# Side-chain swaps in a minibinder against a chloramphenicol resistance protein

The target is a chloramphenicol resistance protein from Lachnospiraceae.

Target sequence: MTVIEGIINFLGGYEKERIGVDKLESRTVSYSLMKAPQENVKYYINGVEIHTNYYQLMARLDAKSEQERIANNAWGQGIAEWISQKNREKQYPVLDGYRCTGISVSTPFYINVTDNSNAVYQMTIAIEYEYVKENET

Starting binder sequence: SSRLSRREREELRREYRLNVRISRGFSPAQLFSLFRQNARANGLSEREAERMAAEVLREEFGR

Every structure and outcome described here is computed, and none comes from a measurement.

## Design 1: Phe26Lys

Swapping Phe26 for lysine in the binder's loop makes predicted affinity fall sharply. The phenyl ring lies across target strand residues Ser30, Tyr31, Ser32, Met58, Arg60 and Val120, whereas the lysine variant cannot be placed reliably. A flexible, charged chain probably covers this broad patch poorly and may be repelled by Arg60. The starting binder remains the parent sequence.

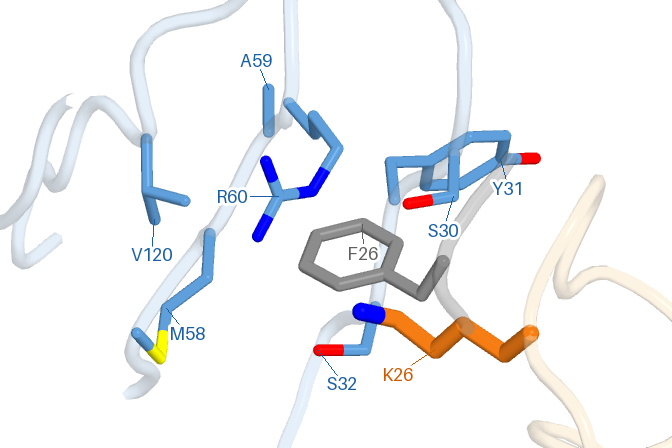
Phe26Lys, with the old side chain in gray, the new one in orange and target residues, including Tyr31, Met58 and Arg60, in blue. These views use one predicted model apiece and draw its polar contacts as dashes; the description keeps to bonds found in a majority of the models.

## Design 2: Tyr16Leu

Predicted affinity falls with Tyr16Leu, in the binder's first helix. Tyrosine rests against target Met34, and with leucine the binding mode becomes uncertain. Methionine often associates favorably with aromatic rings, so a smaller aliphatic group may be an inadequate partner. Tyr16 stays.

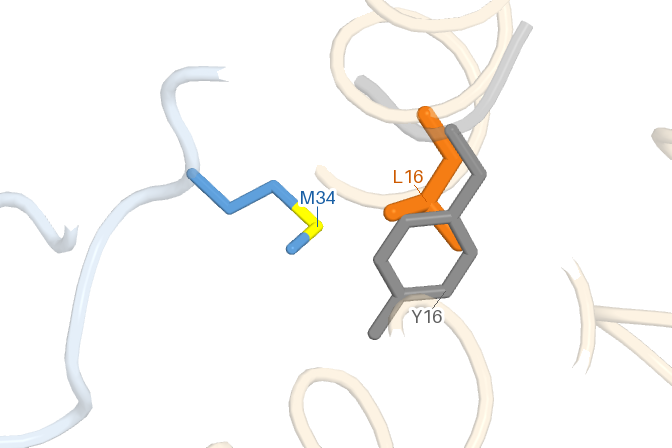
Tyr16Leu beside target Met34.

## Design 3: Leu34Phe

Leu34Phe, in the binder's second helix, leaves predicted affinity essentially unchanged. Leucine touches target Met58, and phenylalanine also reaches Ser32 and Met34. Elsewhere, binder Glu15 gains contact with target Met34, and binder Phe26 with target Ala59. The site appears to have room for a ring, but the added contacts bring no evident benefit, and the swap is not kept.

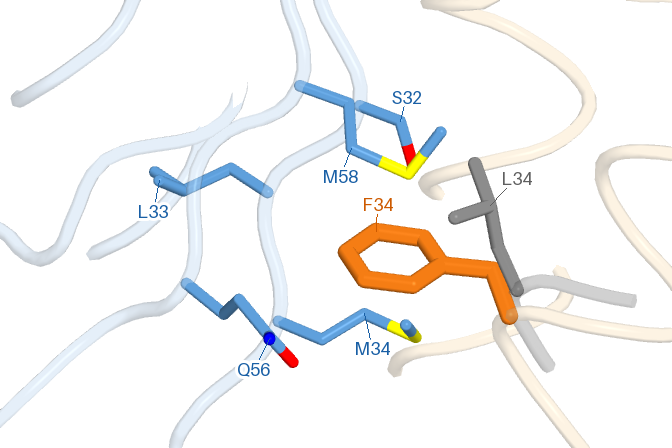
Leu34Phe among target residues including Ser32, Met34 and Met58.

## Design 4: Asn19Tyr

With Asn19Tyr in the first helix, predicted affinity falls steeply. The asparagine forms hydrogen bonds to target Ser32 and the backbone of Leu33, while tyrosine yields no dependable model of the complex. A compact amide suits close approach to a strand, and the much larger ring probably cannot reproduce that geometry. The parent sequence keeps Asn19.

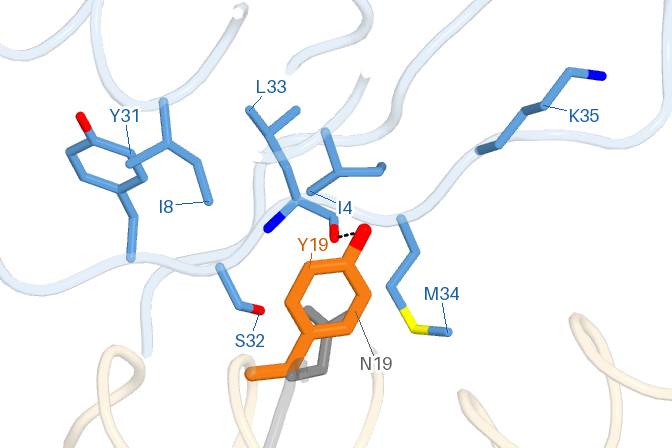
Asn19Tyr with target Ile4, Ile8 and the stretch from Tyr31 to Lys35.

## Design 5: Tyr16Ile + Phe35Tyr

The pair Tyr16Ile + Phe35Tyr causes a large fall in predicted affinity. The original rings, one from each of the first two helices, both contact target Met34, and the variant has no well-defined placement. Losing a ring at position 16 and adding a hydroxyl at position 35 could each disturb the methionine's surroundings, but their shares cannot be separated. Neither swap is retained.

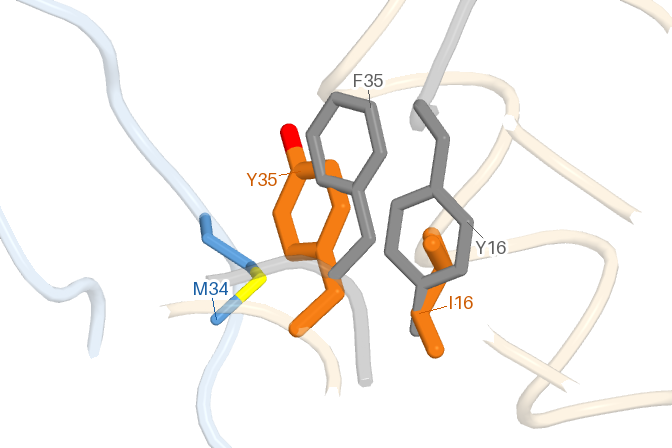
Tyr16Ile + Phe35Tyr around target Met34.

## Design 6: Gln30Thr

Predicted affinity holds about level with Gln30Thr in the second helix. Glutamine only grazes target Arg60, Asn118 and Val120, and threonine is similarly marginal against Asp115 and Val120. Exchanging one lightly engaged polar group for another seems to matter little, and the parent sequence stays as it is.

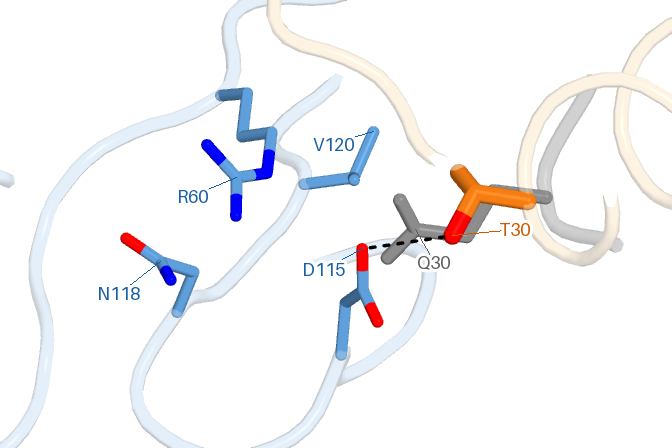
Gln30Thr near target Arg60, Asp115, Asn118 and Val120.

## Design 7: Asn38Gln

Asn38Gln, also in the second helix, lowers predicted affinity. Asparagine sits against target Met34 and hydrogen-bonds to the backbone of Lys35, but the glutamine variant's contacts cannot be assigned with confidence. Glutamine offers the same amide on a chain one methylene longer, which suggests that reach matters here as well as chemistry. Asn38 is kept.

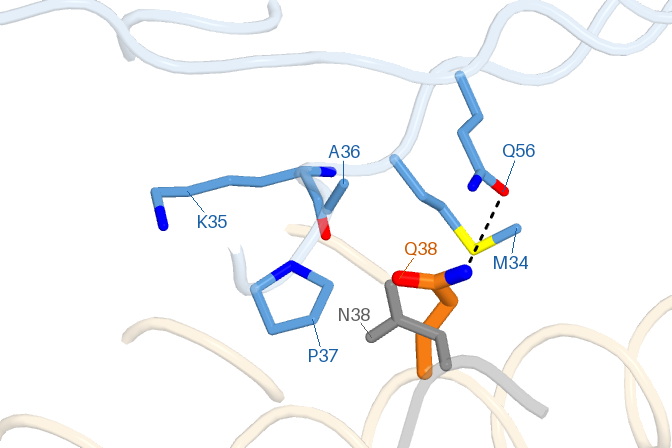
Asn38Gln with target Met34, Lys35, Ala36, Pro37 and Gln56.

## Design 8: Asn42Trp

Predicted affinity rises with Asn42Trp in the second helix. Asparagine contacts only target Pro37, whereas tryptophan lies along Lys35, Ala36 and Pro37 and hydrogen-bonds to the Lys35 backbone. Binder Glu15 also gains packing against target Met34 and Lys35. The indole combines a broad face with an NH donor, which plausibly suits this stretch where the target strand runs into a loop. This design becomes the parent sequence.

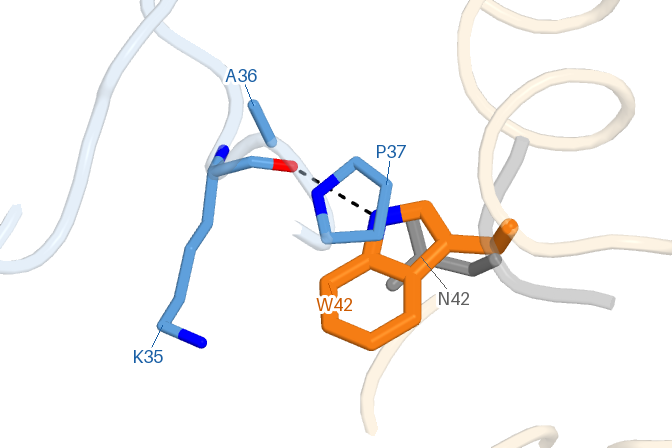
Asn42Trp beside target Lys35, Ala36 and Pro37.

## Design 9: Phe26Met + Phe35Thr

Combining Phe26Met + Phe35Thr sends predicted affinity far below that of the new parent sequence. Binder Phe26 covers the target patch around Tyr31 and Met58, and binder Phe35 meets target Met34. With both replaced, no trustworthy arrangement emerges. The loss of aromatic surface is a likely cause, although neither swap is tested alone. Both are discarded.

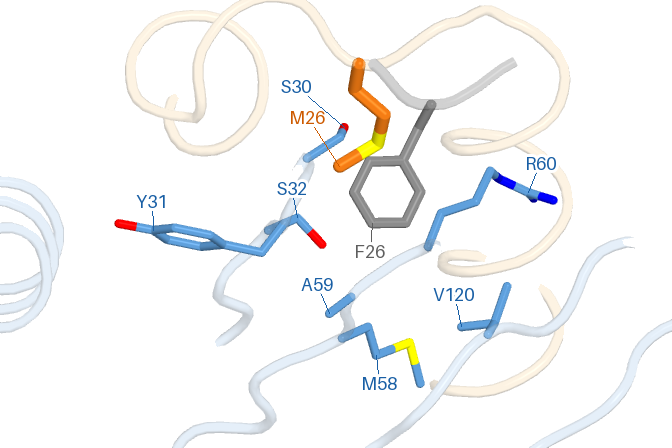
The Phe26Met swap with target residues including Tyr31, Met58, Arg60 and Val120.

## Design 10: Ser23Ala

When binder loop residue Ser23 becomes alanine, predicted affinity rises. Serine hydrogen-bonds to the backbone of target Tyr31 and touches Ser32, and alanine keeps only the Ser32 contact. The contacts alone therefore do not explain the gain. One possibility is that the hydroxyl's bond does not repay the cost of removing it from water. Ala23 joins Trp42 in the parent sequence.

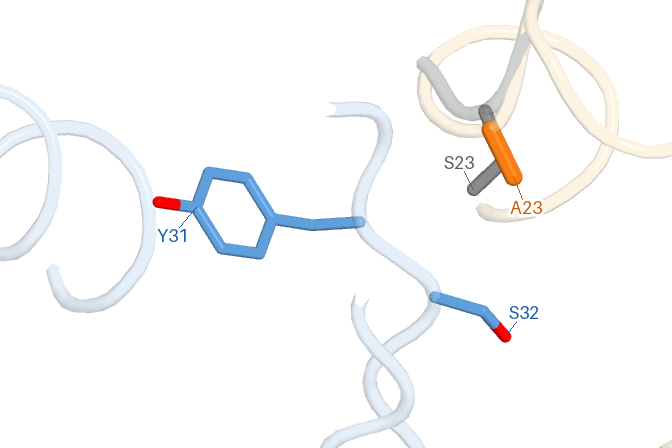
Ser23Ala next to target Tyr31 and Ser32.

## Design 11: Glu15Met

Glu15Met in the first helix brings a steep fall in predicted affinity. Glutamate lies against target Ile4, Met34 and Lys35 and hydrogen-bonds to the Lys35 backbone, while the methionine variant's position is unresolved. Methionine has comparable length but lacks the carboxylate, so the polar link to the backbone is probably what is missed. Glu15 remains.

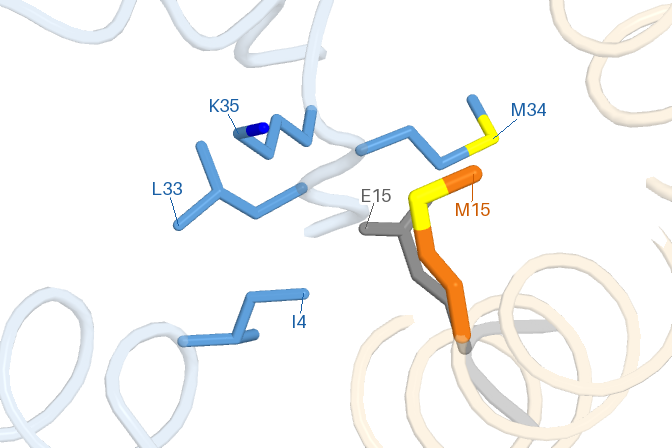
Glu15Met, laid onto the earlier design's pose, with target Ile4, Leu33, Met34 and Lys35.

## Design 12: Asn19Tyr

Asn19Tyr, now made in the parent sequence carrying Ala23 and Trp42, again makes predicted affinity fall sharply. The swap removes the amide that bonds to target Ser32 and the Leu33 backbone, and the complex is once more poorly defined. Gains elsewhere apparently do not compensate for a bulky ring here, and asparagine stays.

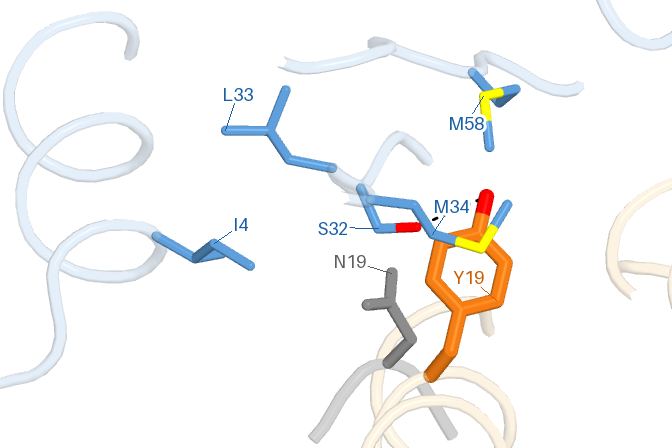
Asn19Tyr with target Ile4, Ser32, Leu33, Met34 and Met58.

## Design 13: Phe26Leu

A large fall in predicted affinity follows Phe26Leu. In the parent sequence, the ring spans target Ser30 to Ser32, Met58 to Arg60, and Val120. Leucine gives no reliable bound structure. Taken with the lysine and methionine-containing variants, this suggests that hydrophobicity alone is insufficient and that the patch favors a broad, flat ring. Phe26 is retained.

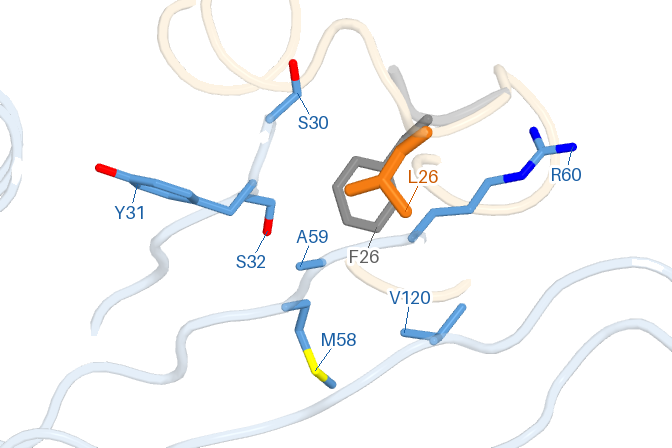
Phe26Leu with target Ser30 to Ser32, Met58 to Arg60, and Val120.

## Design 14: Gln30Leu + Gln37Arg

With Gln30Leu + Gln37Arg in the second helix, predicted affinity rises. Binder Gln30 skims target Arg60, Asn118 and Val120, and leucine brushes only Val120. Position 37 trades a faint contact with target Met58 for a hydrogen bond to Gln122. In the binder's loop, the backbone hydrogen bond to target Ser30 shifts from Gly25 to Arg24. Arginine's long reach may account for the gain, but neither swap is isolated. Both enter the parent sequence.

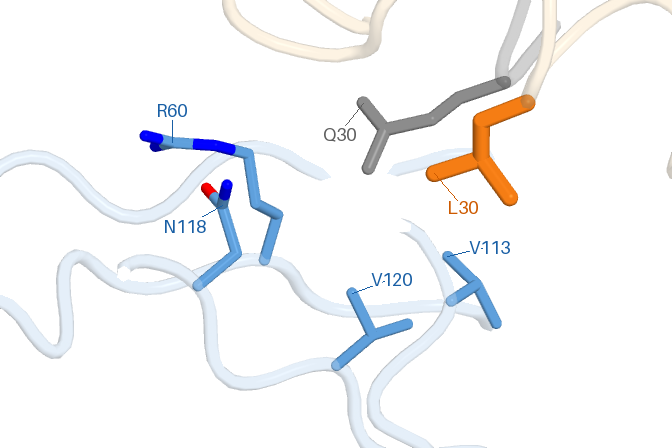
The Gln30Leu swap near target Arg60, Val113, Asn118 and Val120.

## Design 15: Arg40Met

Arg40Met makes no appreciable difference to predicted affinity. Neither side chain at this second-helix position keeps a persistent contact with the target, which probably explains why removing the charge matters so little. The swap is not carried forward.

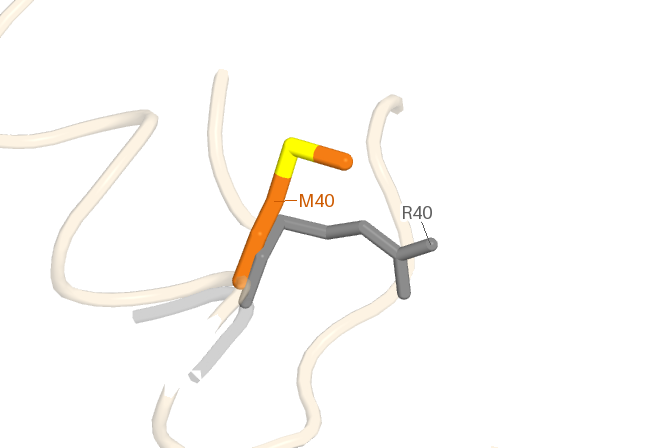
Arg40Met, with no target residue close enough to be drawn.

## Design 16: Leu31Phe

Predicted affinity falls a long way with Leu31Phe in the second helix. Leucine has no lasting contact with the target, and the variant cannot be positioned with any certainty, so lost contacts offer no explanation. The larger ring might disturb the binder's own packing or crowd neighbors that do meet the target. Leu31 stays.

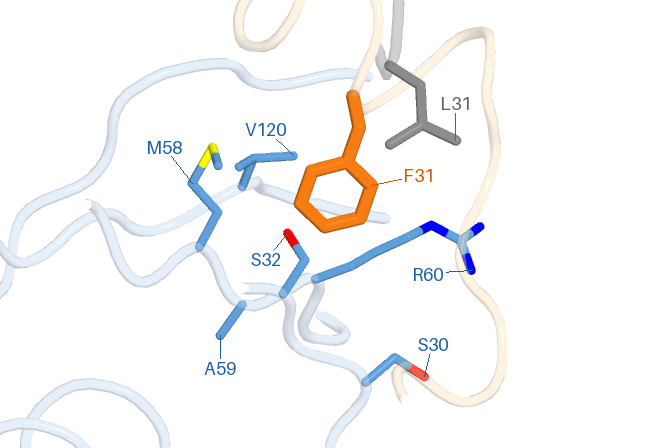
Leu31Phe with target residues including Ser32, Met58 and Arg60.

## Design 17: Trp42Phe

Replacing binder Trp42 with phenylalanine lowers predicted affinity. The smaller ring still lies along target Lys35, Ala36 and Pro37, but the hydrogen bond to the Lys35 backbone disappears. Binder Glu15 and Leu18 lose contact with target Met34 and Thr2, respectively, while binder Gly25 gains a backbone bond to target Ser30 and binder Phe26 touches target Ala59. The indole NH probably contributes, although ring size and these shifts may also matter. Trp42 is kept.

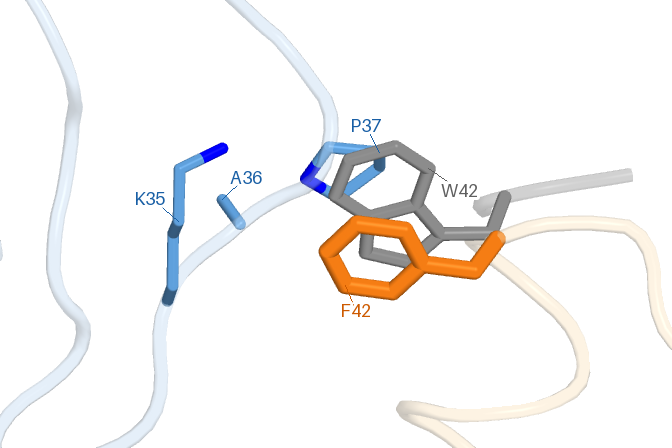
Trp42Phe beside target Lys35, Ala36 and Pro37.

## Ser23Ala + Gln30Leu + Gln37Arg + Asn42Trp

The best sequence overall is that of design 14, whose predicted affinity is far above that of the starting binder and whose interface is modelled with confidence.

Final binder sequence: SSRLSRREREELRREYRLNVRIARGFSPALLFSLFRRNARAWGLSEREAERMAAEVLREEFGR

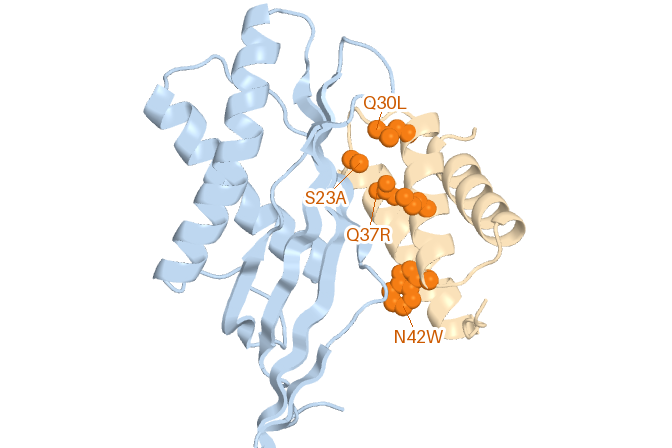
The whole final complex, with the target in pale blue, the binder in pale orange and side chains that differ from the start as orange spheres.

## What the predictions favor against this target

The predictions favor a binder that combines aromatic packing with hydrogen bonds along the target segment from Ser30 to Pro37. Binder Phe26 supplies a flat ring for the patch around target Tyr31, Met58 and Arg60. Binder Tyr16 and Phe35 provide rings beside target Met34, supported by a hydrophobic residue at binder position 34, where leucine and phenylalanine fare alike. Binder Leu18 and Ile22 cover the target helix from Ile4 to Ile8, although no swap tests them.

The polar positions appear to depend on geometry. The favored side chains are short amides at binder positions 19 and 38, glutamate at 15 and tryptophan at 42, all of which hydrogen-bond to the target backbone at Leu33 or Lys35. Alanine is preferred over serine at binder position 23, and Leu30 and Arg37 are favored as a pair, with the arginine reaching target Gln122.

The predictions argue against replacing the rings at binder positions 16 and 26 with non-aromatic chains, enlarging Asn19, Leu31 or Asn38, and removing the hydrogen-bonding groups of Glu15 or Trp42. They also caution against judging a swap by its contacts alone, since predicted affinity can stay level when contacts are added and rise when a hydrogen bond is lost.